# Mutations at a nanobody interface with a MoaD family protein

The starting design is a 116-residue nanobody that sits against helices, a strand and adjoining loops of a MoaD family protein from a Desulfobacteraceae bacterium. All structures and binding effects described here come from computation, not measurement.

Target sequence: MKIRVKGYLTVRKAMNGQASLEIEAEELTVTELLEMLCNRYGEDLRCMIFDPETQGQSQDIKILVNGRHFRHLPEGLDSRLKDGDEVSIFPLMAGG

Starting nanobody: QVQLQESGGGLVQPGGSLRLSCAASGDVSSIHMMGWYRQSPGKQRELVATINSRGFTAHVYSVKGRFTISRENAKNAWYLQMNSLKPEDTGVYYCHANINPFSSSWGQGTQVTVSS

The predicted pose of the binder on its target:
């Protein structure tokens, strides 16, 4: 399956200005995709996406899957992505 | 803690093959995702391929059909089989283990050079 990832604003800067990244995978959860991005782009991105105290998604960012918040997925961040899915990552303080 | 040791790098001609190995020690049962990343001189580190605890793989498009990640549970070892190597594959290849989103380990890197 093919997955596209887009980072916006400060997230895009933490992704070295990359507008999008394509991943081909047999099976991938939202969390696994986010970890791969953090491993590639470093701790600035990791601290935007994950909260070390909760070990979950940081409240400072929004993650959309096909334009809808990940909480609408059956298993949230543990949900498996599907072929053609687009994951978009925004800072919640966008425009600031 | 998890410690990682890479091996198998070297010099190879275009079109050749190499097999990288990553041996893990320590709290190996805590690893939920292993990956290979590479860094060329003057560039940022990039993802190559991953394998999760369920055995499912992911890779960047540029290595599709050429590179295969696998694991050998009996040896706590992971492999990257690299076929049809190109000069642009040249770089230092790092093994990486995710324990959780905030805990991970990197290996020391192994040099892969693809040149005539």
């Amino acid at each position: 399956m093919k997955i596209r990832v887009k980072g916006y604003l400060t997230v895009r800067k933490a992704m070295n200005g990359q507008a999008s990244l394509e991943i081909e995978a047999e099976e991938l959860t939202v969390t696994e995709l986010l970890e791969m991005l953090c491993n590639r782009y470093g701790e600035d991105l990791r601290c935007m996406i994950f909260d070390p105290e909760t070990q979950g998604q940081s409240q400072d960012i929004k993650i959309l899957v096909n334009g809808r918040h990940f909480r609408h997925l059956p298993e949230g961040l543990d949900s498996r992505l599907k072929d053609g899915d687009e994951v978009s990552i925004f800072p919640l303080m966008a425009g600031g | 803690q998890v410690q990682l040791q890479e091996s198998g790098g070297g010099l190879v001609q275009p079109g050749g093959s190499l097999r990288l190995s990553c041996a893990a020690s320590g709290d190996v049962s805590s690893i939920h995702m292993m990956g290979w990343y590479r860094q060329s001189p003057g560039k940022q580190r990039e993802l190559v391929a991953t394998i999760n605890s369920r055995g499912f793989t992911a890779h960047v498009y540029s290595v599709k059909g050429r590179f295969t990640i696998s694991r050998e549970n009996a040896k706590n070892a992971w492999y990257l089989q690299m076929n049809s190597l190109k000069p642009e594959d040249t770089g230092v290849y790092y093994c990486h283990a995710n324990i959780n989103p905030f805990s991970s380990s990197w290996g020391q890197g192994t040099q892969v050079t693809v040149s005539s």

Numbering is sequential along each chain and follows no antibody scheme. The nanobody's CDR2 pairs its backbone with target Glu24 and Glu26 in an acidic stretch. CDR1 and the framework meet the target helix bearing Glu32, Glu35, Met36 and Asn39, while CDR3 extends from that helix to target Arg46 and the loop from Phe50 to Gln55. Each nanobody mutant is compared with the baseline, the best design up to that point.

## M33L and N98F

Met33 in CDR1 rests against target Glu32 and Met36, while Asn98 in CDR3 touches target Glu35 and hydrogen-bonds to Asn39. With leucine and phenylalanine in their places, predicted affinity is lower, and the baseline stands. The mutant cannot be placed reliably on the target, so loss of the Asn39 bond is only a possible cause.

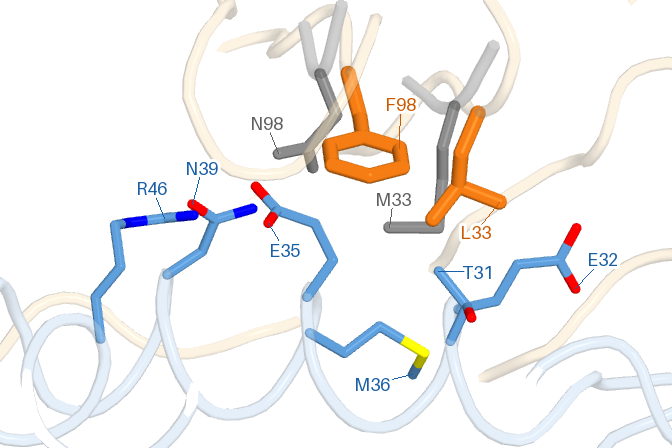
M33L and N98F are shown near target Glu32, Glu35, Met36 and Asn39, with old side chains gray, new ones orange and target residues blue. Each close-up shows one of several predicted models, with close polar atoms joined by dashes; the description keeps to bonds found in a majority of the models.

## F102L

Phe102 in CDR3 lies against target Phe50, Asp51, Pro52 and Gln55. Leucine leaves predicted affinity about the same and is not kept. It gives up target Asp51 but reaches Arg46, suggesting that an aliphatic group can cover this patch about as well as a phenyl ring.

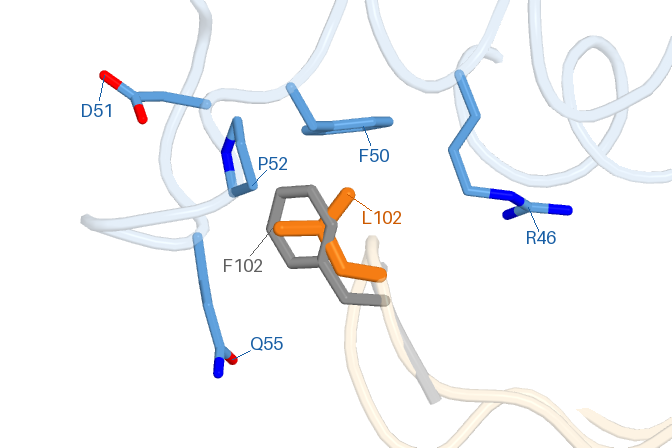
F102L is shown with target Arg46, Phe50, Asp51, Pro52 and Gln55.

## P101K

Pro101 in CDR3 touches target Phe50, and its backbone hydrogen-bonds to target Arg46. Lysine is computed to be roughly neutral, so proline stays. Lys101 retains both contacts and adds target Gln55, but small losses at nanobody Asn52, His96 and Asn98 may offset the gain.

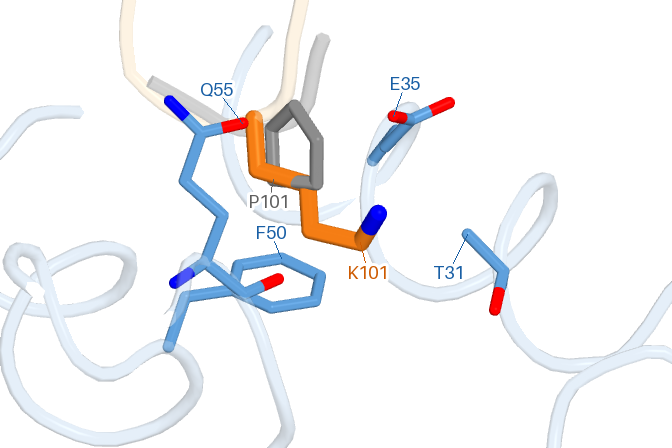
P101K is shown with target Thr31, Glu35, Phe50 and Gln55.

## M33L and N98L

Leucine replaces both Met33, which touches target Glu32 and Met36, and Asn98, the partner of target Glu35 and Asn39. The pair is computed to be unfavorable and is dropped. No dependable binding geometry emerges. A leucine side chain cannot hydrogen-bond to target Asn39, but M33L is common to both double mutants and could equally be responsible.

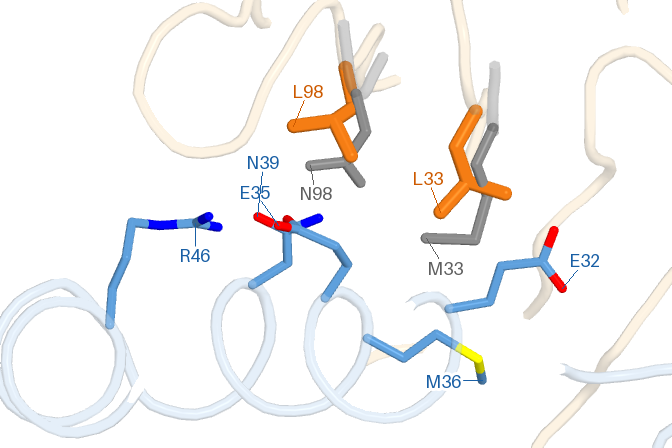
M33L and N98L are shown with target Glu32, Glu35, Met36 and Asn39.

## R54S

Arg54 in CDR2 forms salt bridges with target Glu27 and Glu32, while lying near the like charge of target Arg80. Predicted affinity is lower with serine, and arginine remains. The mutant's placement is uncertain, but the salt bridges, which a short neutral side chain cannot make, probably outweigh any repulsion.

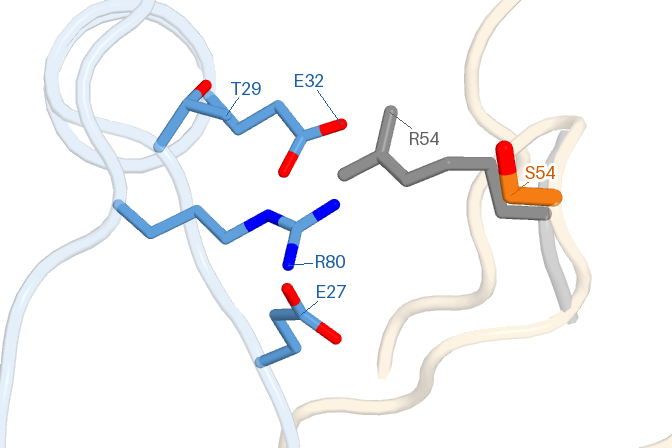
R54S is shown with target Glu27, Thr29, Glu32 and Arg80.

## M33I, T50D and F102Y

Met33 and CDR2 residue Thr50 both touch target Met36, and Phe102 covers the target loop around Pro52. Mutating all three gives much lower predicted affinity, leaving the baseline unchanged. The complex is not modelled with confidence. Placing aspartate beside a nonpolar methionine on an acidic face is plausibly costly, although no mutation is isolated here.

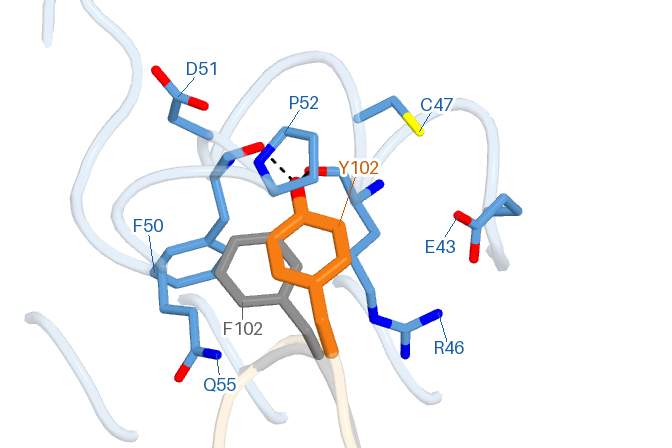
F102Y is shown with target Arg46, Phe50, Asp51, Pro52 and Gln55.

## T57R and P101I

Thr57 in CDR2 hydrogen-bonds to target Glu26 through backbone and side chain, and Pro101 contacts target Arg46 and Phe50. With arginine and isoleucine, predicted affinity is higher, and this mutant becomes the baseline. Arg57 keeps the backbone bonds, lies along target Glu26 and forms a salt bridge with it. Ile101 preserves proline's contacts and adds target Gln55. The extra contact at either site could contribute.

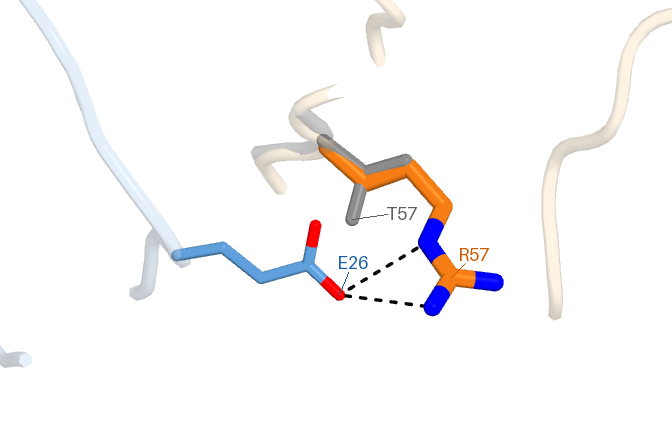
T57R is shown with target Glu26.

## R57W

Tryptophan replaces Arg57, which is paired with target Glu26. Predicted affinity is essentially unchanged, and arginine is retained. Trp57 lacks the salt bridge but keeps the backbone pairing, hydrogen-bonds to target Glu26 and spreads from Glu24 to Glu26. Nanobody Tyr61 also meets target Lys2. Broader contact may compensate for the missing charge.

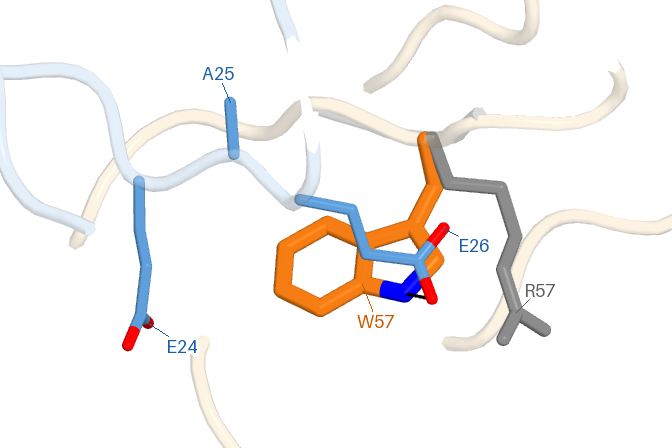
R57W is shown with target Glu24, Ala25 and Glu26.

## F102N

In this baseline, Phe102 touches target Arg46, Phe50, Asp51, Pro52 and Gln55. Asparagine is computed to be unfavorable and is not adopted. It hydrogen-bonds to the backbone of target Pro52 but loses Arg46, Phe50 and Asp51. Given that leucine is tolerated, the patch seems to need nonpolar bulk.

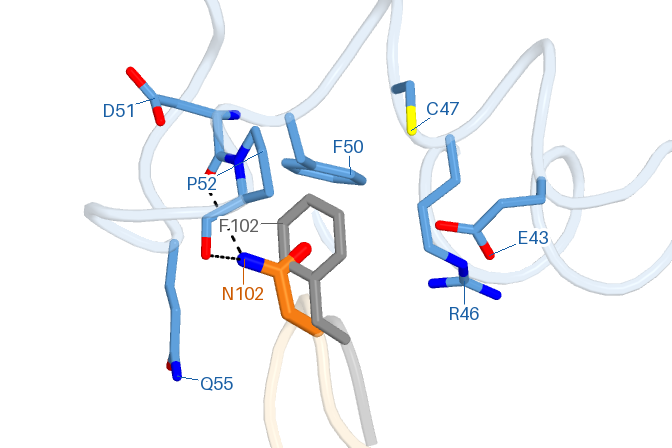
F102N is shown with target Arg46, Phe50, Asp51, Pro52 and Gln55.

## F56G, F102Y and S103R

Phe56 in CDR2 leans on target Glu26 and Glu27, Phe102 covers target Arg46 and the nearby loop, and Ser103 in CDR3 has no stable partner. The triple mutation is computed to be favorable, and all three changes carry forward.

Tyr102 keeps the ring contacts and adds hydrogen bonds to the backbone of target Arg46 and Phe50. Gly56 makes little contact, but nanobody Asn52 and Arg54 gain interactions with target Glu27, perhaps because removing the ring makes room. Arg103 finds no steady partner, though its charge may suit the acidic target. These contributions cannot be separated.

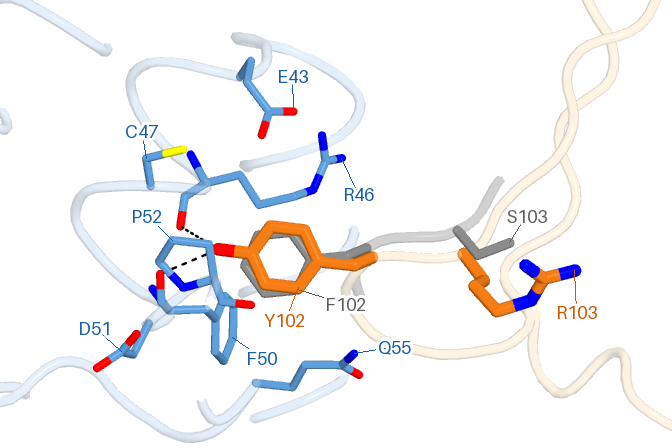
F102Y and S103R are shown with target Glu43, Arg46, Phe50, Pro52 and Gln55.

## H32Y, G56N and H59K

His32 in CDR1 hydrogen-bonds to target Glu35, Gly56 grazes target Glu26 and Glu27, and His59 in CDR2 rests on target Glu24 while pairing with its backbone. Predicted affinity is far lower for this mutant, which is discarded.

Tyr32 keeps its hydrogen bond and Asn56 makes one to target Glu27, but Lys59 retains only the backbone pairing. The recently gained Glu27 contacts of nanobody Asn52 and Arg54 disappear, as does the bond from Tyr102 to target Arg46. Other contacts form, so these losses only partly explain so large a drop.

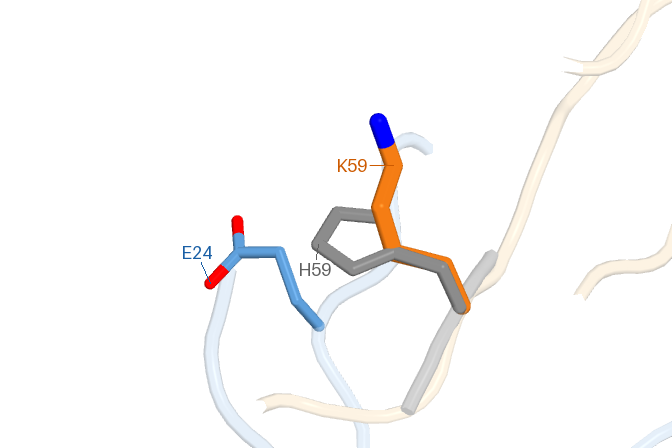
H59K is shown with target Glu24.

## N100L

Asn100 in CDR3 only brushes target Glu35 and Gln55. Leucine gives higher predicted affinity and joins the baseline. Its own contact is just as faint, but the backbones of nanobody Ile101 and Tyr102 now hydrogen-bond to target Gln55. The benefit is probably indirect, arising from how CDR3 sits.

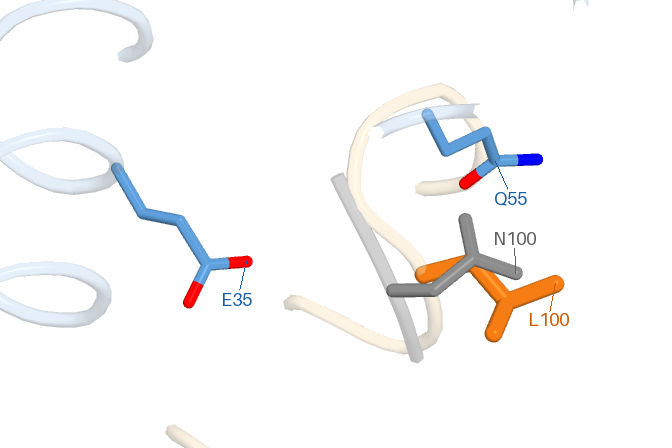
N100L is shown with target Glu35 and Gln55.

## R57W in the Leu100 background

Arg57 still lies along target Glu26 and makes its backbone bonds, though now without the salt bridge. Tryptophan is computed to make little difference, and the baseline holds. It again covers target Glu24 through Glu26, supporting the inference that a large side chain serves here with or without positive charge.

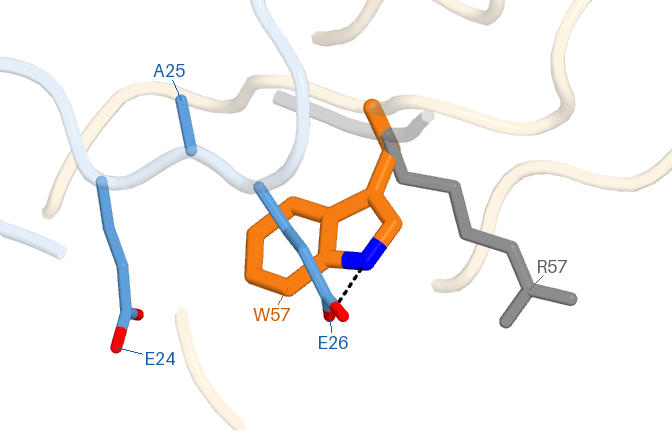
R57W is shown beside target Glu24, Ala25 and Glu26.

## I101P

Ile101 touches target Glu35, Phe50 and Gln55, and its backbone bonds to target Arg46 and Gln55. Restoring proline is computed to be unfavorable, so isoleucine stays. Pro101 loses target Gln55, and neighboring Tyr102 loses its bonds to the backbone of target Arg46 and Phe50. Proline's constrained ring and missing amide hydrogen may prevent the loop from holding this arrangement.

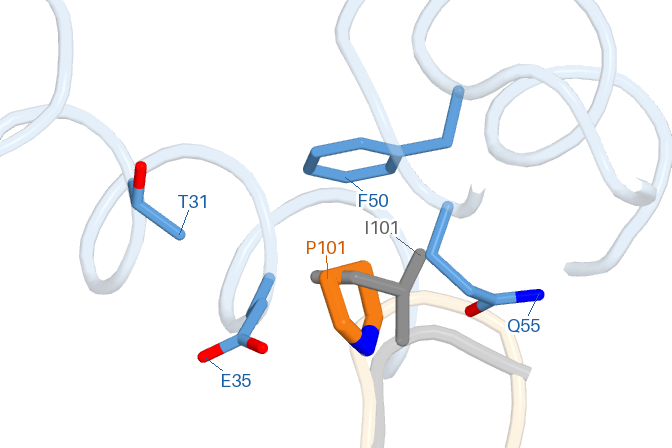
I101P is shown with target Thr31, Glu35, Phe50 and Gln55.

## G55S, N98F and Y102N

Gly55 in CDR2 scarcely meets target Glu26, Asn98 bonds to target Asn39, and Tyr102 engages target Arg46 and the nearby loop. Together the mutations are computed to be strongly unfavorable, and none is kept. The modelled complex is too uncertain to interpret. Asn102 is unfavorable alone in an earlier baseline and probably contributes, but the other mutations may also matter.

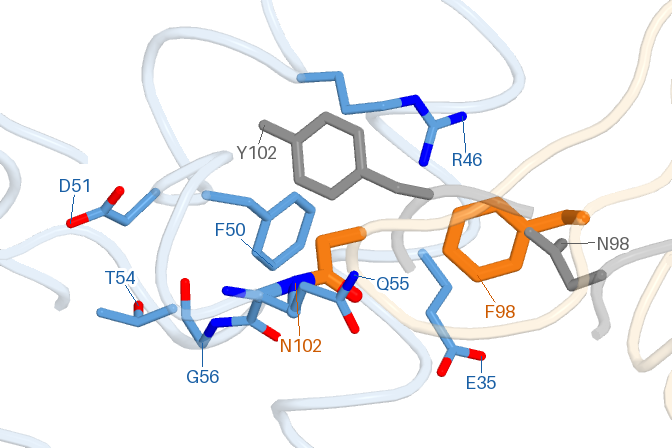
Y102N and N98F are shown with target Glu35, Arg46, Phe50, Asp51 and Gln55.

## R57T

Arg57, lying along target Glu26, reverts to threonine. Predicted affinity is lower, and arginine is kept. Thr57 hydrogen-bonds to target Glu26 but no longer rests against it, while Asn52 loses a bond to target Glu27 and Ile101 loses target Gln55. Since tryptophan matches arginine, reduced side-chain contact is a likelier cause than lost charge alone.

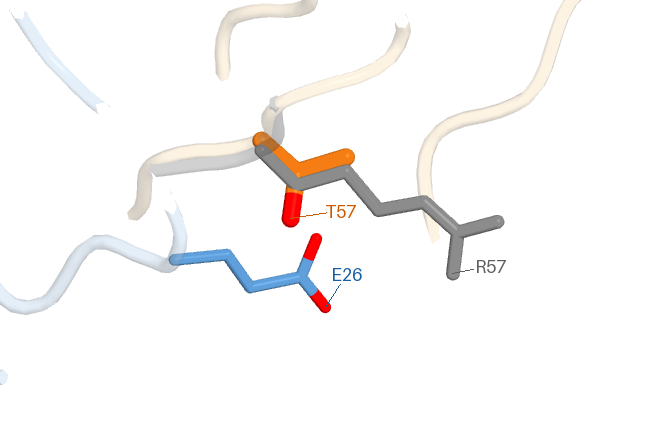
R57T is shown with target Glu26.

## The design with F56G, T57R, N100L, P101I, F102Y and S103R

The best design overall carries these six mutations. Its predicted affinity is far higher than that of the starting nanobody, and its interface is modelled with confidence.

Final nanobody: QVQLQESGGGLVQPGGSLRLSCAASGDVSSIHMMGWYRQSPGKQRELVATINSRGGRAHVYSVKGRFTISRENAKNAWYLQMNSLKPEDTGVYYCHANILIYRSSWGQGTQVTVSS

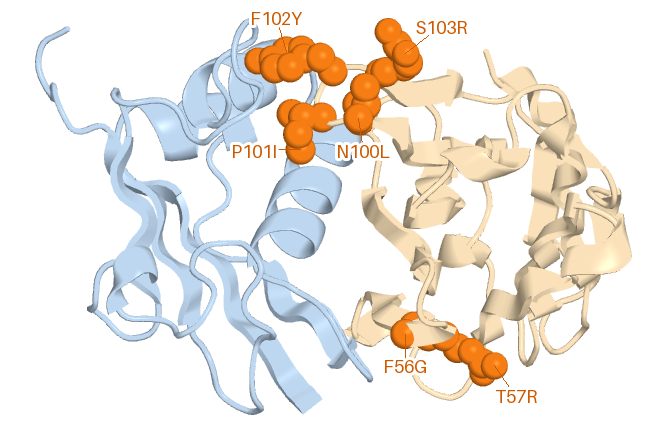
The whole final complex is shown with the target pale blue, the nanobody pale orange and the side chains that differ from the start as orange spheres.

## What the predictions favor

Along the target's acidic stretch, the predictions favor backbone pairing through nanobody positions 57 and 59, Arg54 bridging target Glu27 and Glu32, and a large side chain, arginine or tryptophan, at 57. Glycine is accommodated at 56, though never examined alone.

At target Arg46 and the adjacent loop, they favor leucine at nanobody position 100, isoleucine at 101 and a bulky, largely nonpolar residue at 102, where tyrosine can also bond to the target backbone.

Between these regions, nanobody Met33, Leu47 and Thr50 cover target Met36, while nanobody Tyr37, His96 and Asn98 hydrogen-bond to target Asn39. Every mutant altering 33, 50 or 98 has lower predicted affinity, as does the one altering 32, 56 and 59, although all carry several mutations. The predictions argue most directly against serine at 54, threonine at 57, asparagine at 102 and a return to proline at 101.